# Fitting a minibinder to the surface of a polyketide cyclase

How do you cover a patch of protein where oily and polar groups lie side by side? Burying the oily ones is favorable, but a polar group that loses its water needs a new partner. That was the problem posed by our target, a polyketide cyclase from Paracoccus, at a site where tryptophans and leucines sat among glutamines, histidines and an aspartate.

The target sequence, possibly one domain of the protein, was: MPAATPLAMIPGREDRAMSLIRDFWTAMNGNEWAAVAEHFLTDDFVGIWPQTGEIFRGREAFVAANASLAGQHGWLFEVMRVVTEGDHAASDVRVMQRDLHMIARAASFHDIRDGKICKQVEFWSYPNSIPEWRRGVLESDPNLAKF

The starting design, a minibinder of 94 residues, was: MSPEDAKKIAELIEGLLEEIELEDDKEEIAALIRAFVEKHGGDSPAAAKVAKKIKGDVNALEMFMPWMDGDEAKEKAQYSLEGIVKDLKEIAAQ

Co-folded model of the target and the binder:
């Protein structure tokens, strides 16, 4: 029915943030890092990997970081969850390096400005074994560790 | 890439795979791969393209290698290099 679009069907700020982040991760699957940076990142974008203290300033740094890891067939990204609050989002993403058959998990926090991502803080994790000193202390499920 | 170049490069990588099979230490496995890239990456434009792919894969491996033991690192490295060899042999057969 084309008479009018109800107001409730027009995306709000959080709906636009949700779509942006899901579209960003979908686009990442093409492994065309420069196109992703152009379309989804502000020109003053800042990315952070807290585990190493590394900072990516600008689109070119984002491109260089991802290109250095791409190898033959690159990476696949599967969004497990996105949550939004205003112009902020967090995403939980399963990440597979195709050439190594490595499956990791990324938790990313995004700030959004002018319909693009202006800041991203990204934490990486990989399956790990339970250390001997706490084996048997907690309930465990090996399937949770396989991501 | 010519079939001749693909065959030569595939044979070099098969040699690297033999060295990796004999090594149990994850840091030494990565070092073997990087040494291969250094030694052969300048042999030809074809070799440079393959070396870039191998370099990207070993960069990715090393990102997560702190969580791996030597058996897992070896398995991942072999999977990557065997895939490259398979692709090169398809080219060589043309």
């Amino acid at each position: 029915m084309p008479a009018a679009t109800p107001l409730a069907m027009i995306p709000g700020r959080e709906d636009r943030a949700m779509s942006l982040i899901r579209d960003f991760w979908t686009a990442m699957n093409g492994n065309e890092w420069a196109a992703v940076a152009e379309h989804f990142l502000t020109d003053d974008f800042v990315g952070i990997w807290p585990q190493t203290g590394e900072i990516f300033r600008g689109r070119e740094a984002f491109v260089a970081a991802n290109a250095s890891l791409a190898g033959q067939h690159g990476w696949l990204f599967e969004v497990m969850r996105v949550v939004t609050e205003g112009d902020h989002a967090a995403s939980d993403v399963r990440v597979m390096q195709r050439d190594l058959h490595m499956i990791a998990r990324a938790a990313s926090f995004h700030d959004i400005r002018d319909g693009k991502i202006c800041k991203q803080v990204e934490f990486w994790s990989y399956p790990n074994s339970i250390p001997e000193w706490r084996r048997g202390v907690l309930e465990s499920d090996p399937n949770l560790a396989k991501f | 890439m010519s079939p001749e170049d693909a065959k030569k490069i595939a044979e070099l990588i098969e040699g690297l795979l033999e060295e990796i099979e004999l090594e149990d230490d994850k840091e030494e496995i990565a070092a073997l791969i990087r040494a291969f890239v250094e030694k052969h990456g300048g042999d030809s434009p074809a070799a440079a393209k393959v070396a870039k792919k191998i370099k990207g894969d070993v960069n990715a491996l090393e990102m997560f290698m702190p969580w791996m033991d030597g058996d897992e690192a070896k398995e991942k490295a072999q999977y990557s290099l065997e895939g490259i060899v398979k692709d090169l042999k398809e080219i060589a057969a043309q």

Every structure and binding effect I describe was computed, and none was measured.

The binder met the target mainly through helices 3 and 4. Each variant carried one swap made on the parent, meaning the best design up to that point.

## Beside the target's D99 and H101

Let's begin with D57N, on binder helix 3. The aspartate hydrogen-bonded to the target's Q97 and lay against its D99, which was also negatively charged.

This variant was predicted to bind better, and it became the parent. Asparagine kept both contacts, while the binder's S80 traded a backbone hydrogen bond with target D99 for packing. The likely benefit was relief from charge repulsion with almost no change in shape.

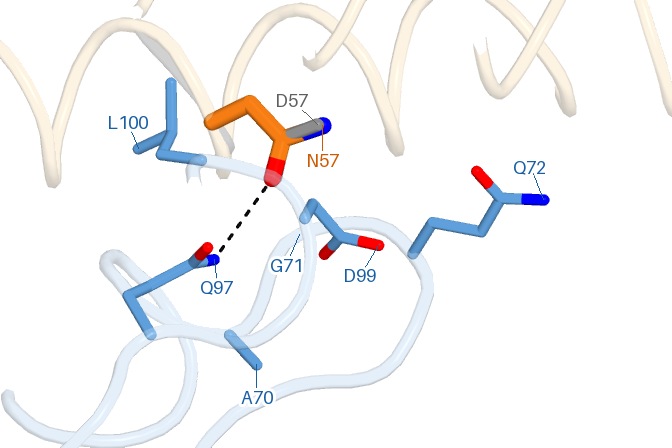
D57N near target Q97 and D99, with the old side chain in gray, the new one in orange and target residues in blue. The close-ups each come from a single predicted structure, whose polar contacts are dashed; the discussion ignores those that don't recur across predictions.

On helix 4, Y79R replaced a tyrosine that rested on the target's D99, L100 and H101.

Predicted binding improved, so this swap was carried forward too. Arginine packed against target H101 and hydrogen-bonded to it. Elsewhere, binder K53 reached target G71, binder W67 gained a hydrogen bond to target N128, and binder K76 lost one to the H101 backbone. Perhaps this edge preferred a more polar residue than tyrosine, but I would not credit any single bond.

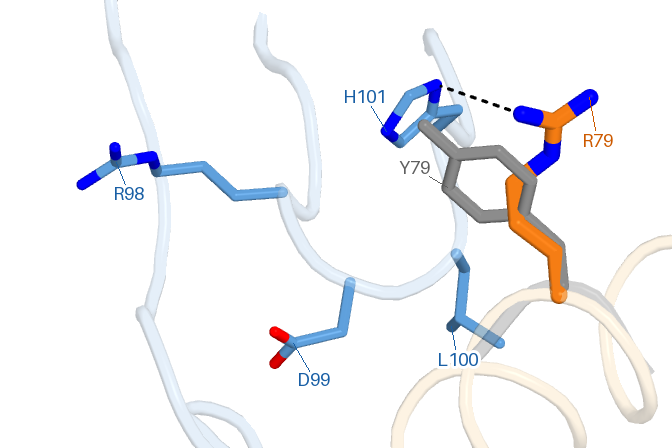
Y79R beside the target's D99, L100 and H101.

## From the target's Q72 loop to L100 and Y126

K53T changed a helix 3 lysine that leaned on the target's G71 and Q72.

The prediction was about the same, and the parent stayed. Threonine touched the same residues, although binder A60 left target W75 and binder W67 lost its bond to target N128. Apparently the lysine's charge was dispensable.

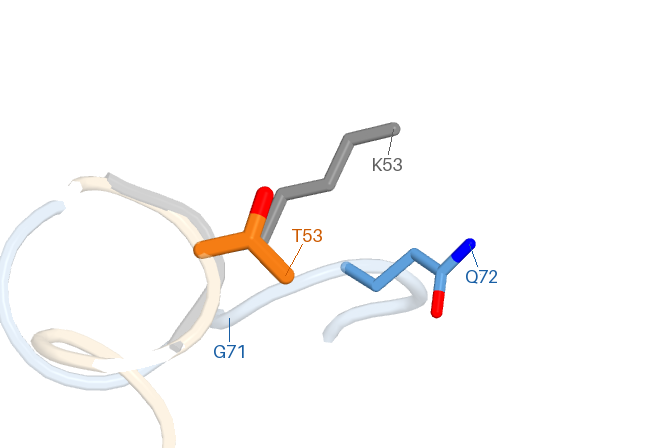
K53T next to target G71 and Q72.

Further along that helix came L61K, at a leucine that packed against the target's L100.

The variant was predicted to bind far worse. It could not be placed reliably on the target, so I have no new contacts to describe. Presumably a charged group was costly where one leucine had met another.

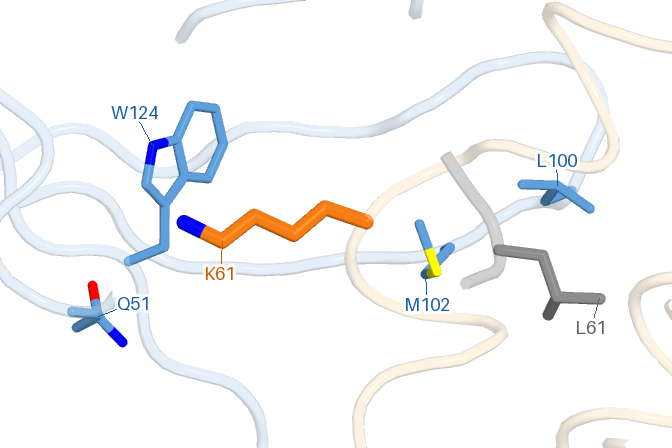
L61K laid onto the parent's pose, near target L100, M102 and W124.

What about E72F, on helix 4? The glutamate lay against the target's Y126 and hydrogen-bonded to it.

Here predicted binding fell sharply, and no trustworthy arrangement of the complex emerged. Phenylalanine can stack with tyrosine, but it cannot replace a carboxylate as a hydrogen-bond acceptor, which may have been the trouble.

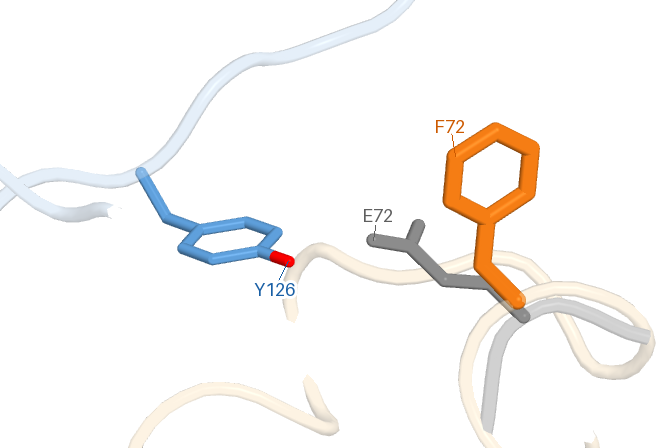
E72F superimposed on the parent's pose, beside target Y126.

With N57F we returned to the helix 3 asparagine, which bonded to target Q97 and touched target D99.

Far worse binding was predicted, with the binder's position left uncertain. A bulky ring probably fitted poorly among these polar groups, and it offered Q97 no comparable partner.

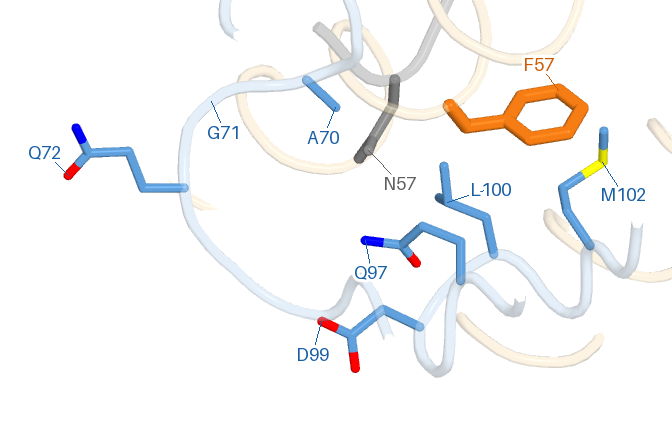
N57F among the target's Q72, Q97, D99 and L100.

## The binder's loop and the hydrophobic patch

M68I lay in the loop between binder helices 3 and 4, where methionine nestled against the target's M102 and Y126.

This variant was computed to bind far worse. Isoleucine still touched both residues, but the binder lost contacts elsewhere, including that of its M63 with target W49. I suspect that a side chain branched near the backbone could not follow methionine's path and shifted the fit.

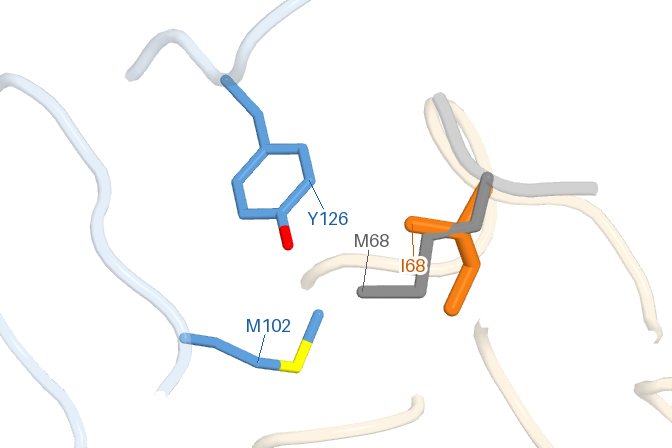
M68I against target M102 and Y126.

M68N put a small amide in place of that same methionine, the neighbor of target M102 and Y126.

It too came out far worse in predicted binding, this time without a dependable pose. Taken together, the two swaps suggested that the position needed both a nonpolar surface and flexible reach.

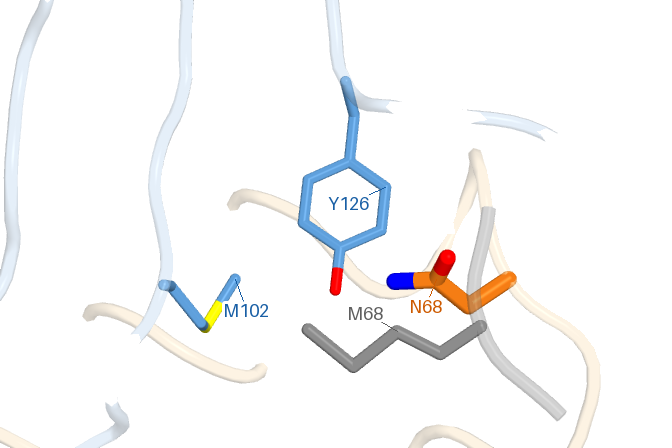
M68N with the target's M102 and Y126.

Back on helix 3, L61I exchanged the leucine lying against target L100 for its isomer.

The predicted loss in binding was large. Isoleucine only grazed target L100 and M102, while binder N57 and A60 stopped packing against target D99 and Q97, respectively. Being hydrophobic was evidently not enough, and the location of the branch seemed to matter.

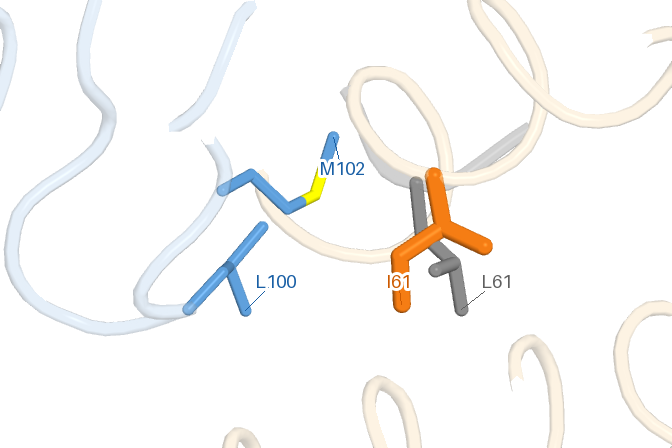
L61I near target L100 and M102.

On the same helix, M63F replaced a methionine that contacted the target's W49, L69 and W124.

The variant was predicted to bind worse. Phenylalanine kept those neighbors, though binder K53 slipped off target G71 and binder W67 lost its bond to target N128. The contacts gave no clear explanation, but a rigid ring may have adapted less readily to the tryptophans.

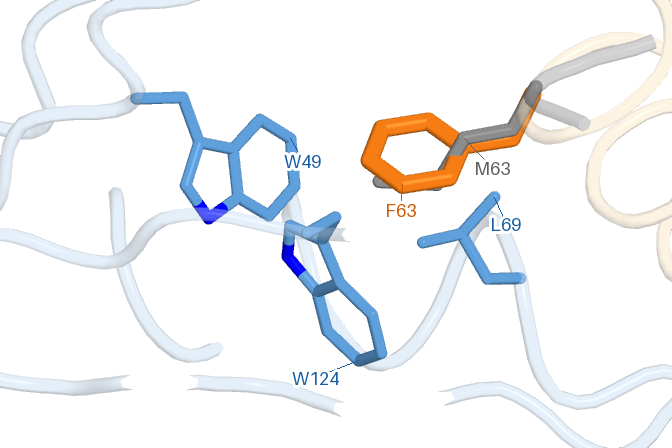
M63F among target W49, L69 and W124.

## Around the target's G71 and Q72

Now consider D87Q, on helix 4, where aspartate hydrogen-bonded to the target's Q72.

Modelled binding got worse. Glutamine also bonded to Q72 and no other contact changed, leaving the result unexplained. One possibility is that the charged acceptor had made the better partner.

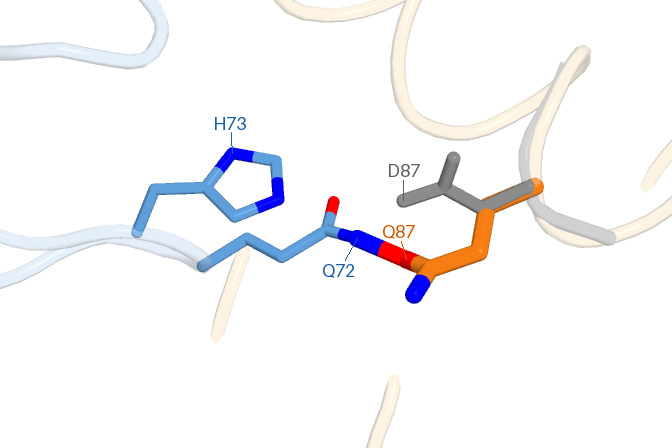
D87Q beside target Q72 and H73.

G56Q added a side chain on helix 3, at a glycine that just brushed the target's S68, L69, G71 and Q97.

The prediction was for worse binding. Yet glutamine hydrogen-bonded to the target backbone at A67 and G71 and pressed against its L69 and A70. Meanwhile binder K53 left target G71 and Q72 for a salt bridge with target D99. Making room for glutamine may have cost more than the new contacts repaid.

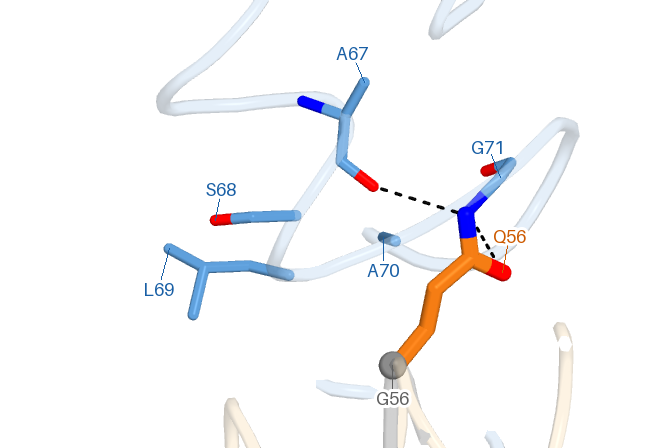
G56Q along the target's stretch from A67 to G71.

K53M revisited the lysine one helical turn away, which in the parent still lay on target G71 and Q72.

This one was predicted to bind better and became the new parent. Methionine kept the same neighbors, and binder W67 lost its bond to target N128, so the contacts did not account for the gain. Since threonine had made no real difference, removing charge was probably insufficient, and a long nonpolar chain may have covered the loop better.

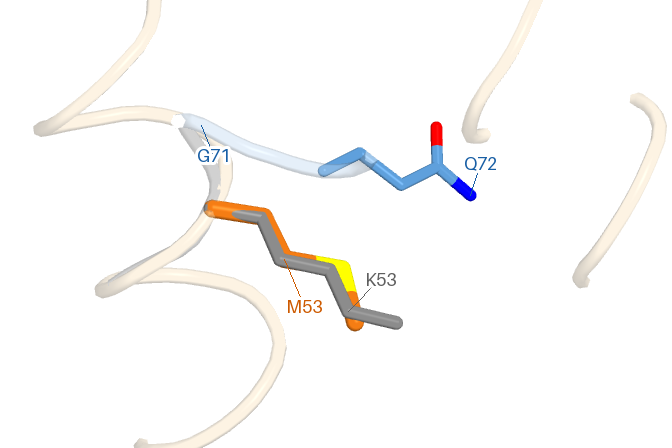
K53M against the target's G71 and Q72.

## The target's W75 and its Q97 to H101 stretch

A60W enlarged a helix 3 alanine that sat against the target's W75 and Q97.

Computed binding was far worse. Tryptophan kept those contacts and also reached target L69, L100, M102 and W124. However, binder M63 came away from target W49 and L69, and binder F64 from target W75. The ring appeared to act as a wedge, displacing its own neighbors.

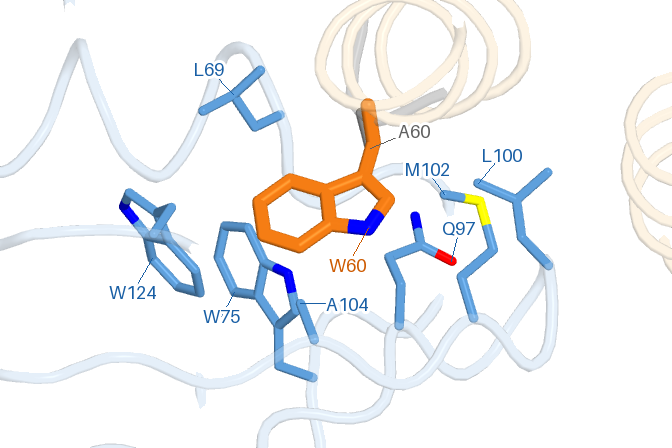
A60W amid target L69, W75, Q97, L100, M102 and W124.

On helix 4, R79H replaced the arginine, which in this parent simply packed against target H101.

Predicted binding hardly moved, and arginine was retained. Histidine settled on target L100 instead, suggesting that this edge could accept different polar residues in different arrangements.

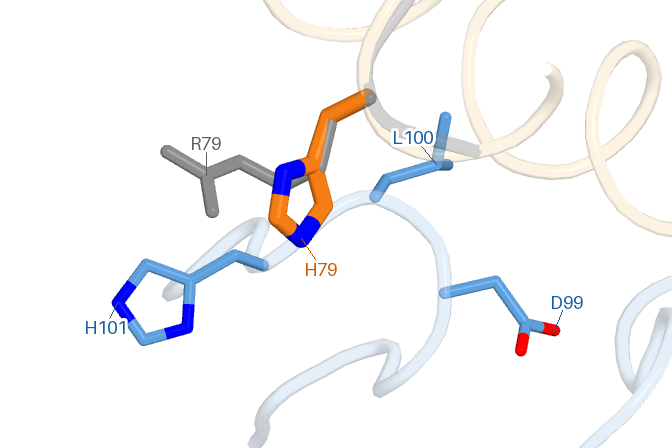
R79H near target D99, L100 and H101.

N57Q added one methylene to the helix 3 asparagine that bonded to target Q97 and rested on target D99.

The variant was predicted to bind far worse. Glutamine still touched D99, but it gave up Q97, contacting target G71 and bonding to the backbone of target Q72. Binder A60 also lost its contact with Q97. The longer amide seems to have overshot its partner.

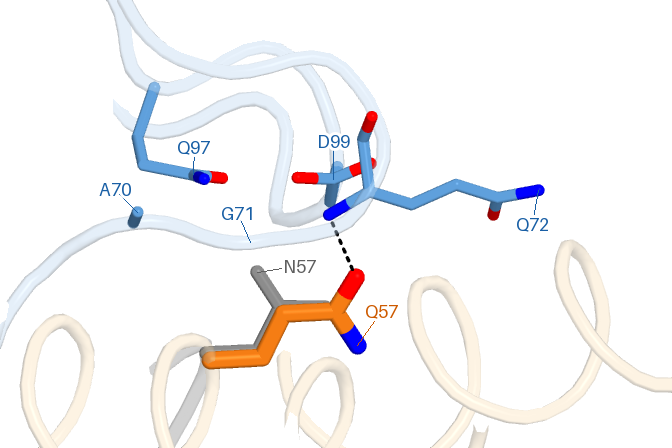
N57Q among target G71, Q72, Q97 and D99.

## The interface as a whole

The best design combined D57N, Y79R and K53M, and it was predicted to bind far better than the starting design, with a confidently modelled interface.

Its sequence was: MSPEDAKKIAELIEGLLEEIELEDDKEEIAALIRAFVEKHGGDSPAAAKVAKMIKGNVNALEMFMPWMDGDEAKEKAQRSLEGIVKDLKEIAAQ

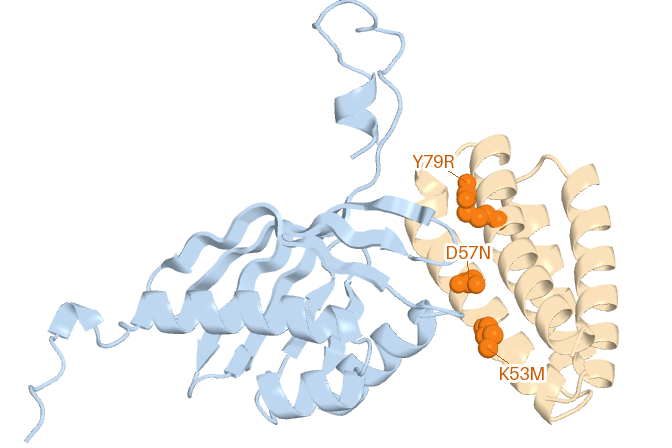
The final complex, with the target in pale blue, the binder in pale orange and the side chains changed by K53M, D57N and Y79R as orange spheres.

So what did this target want? At the center, the predictions favored closely fitted nonpolar side chains on the binder: a small A60, leucine at 61 against target L100, and flexible methionines at 63 and 68. Binder F64 and W67 covered target W124 and Y126, although neither was varied.

Around that center, the predictions favored a short neutral amide at binder position 57 for target Q97, and carboxylates at binder positions 72 and 87 for target Y126 and Q72, respectively. Methionine did best at binder position 53, and either arginine or histidine served at 79.

They argued against a negative charge at binder position 57, extra bulk at 56, 57 or 60, a phenyl ring at 63 or 72, and polar or beta-branched residues at 61 and 68. Added contacts were a poor guide to predicted binding when they came at the expense of the neighbors' fit.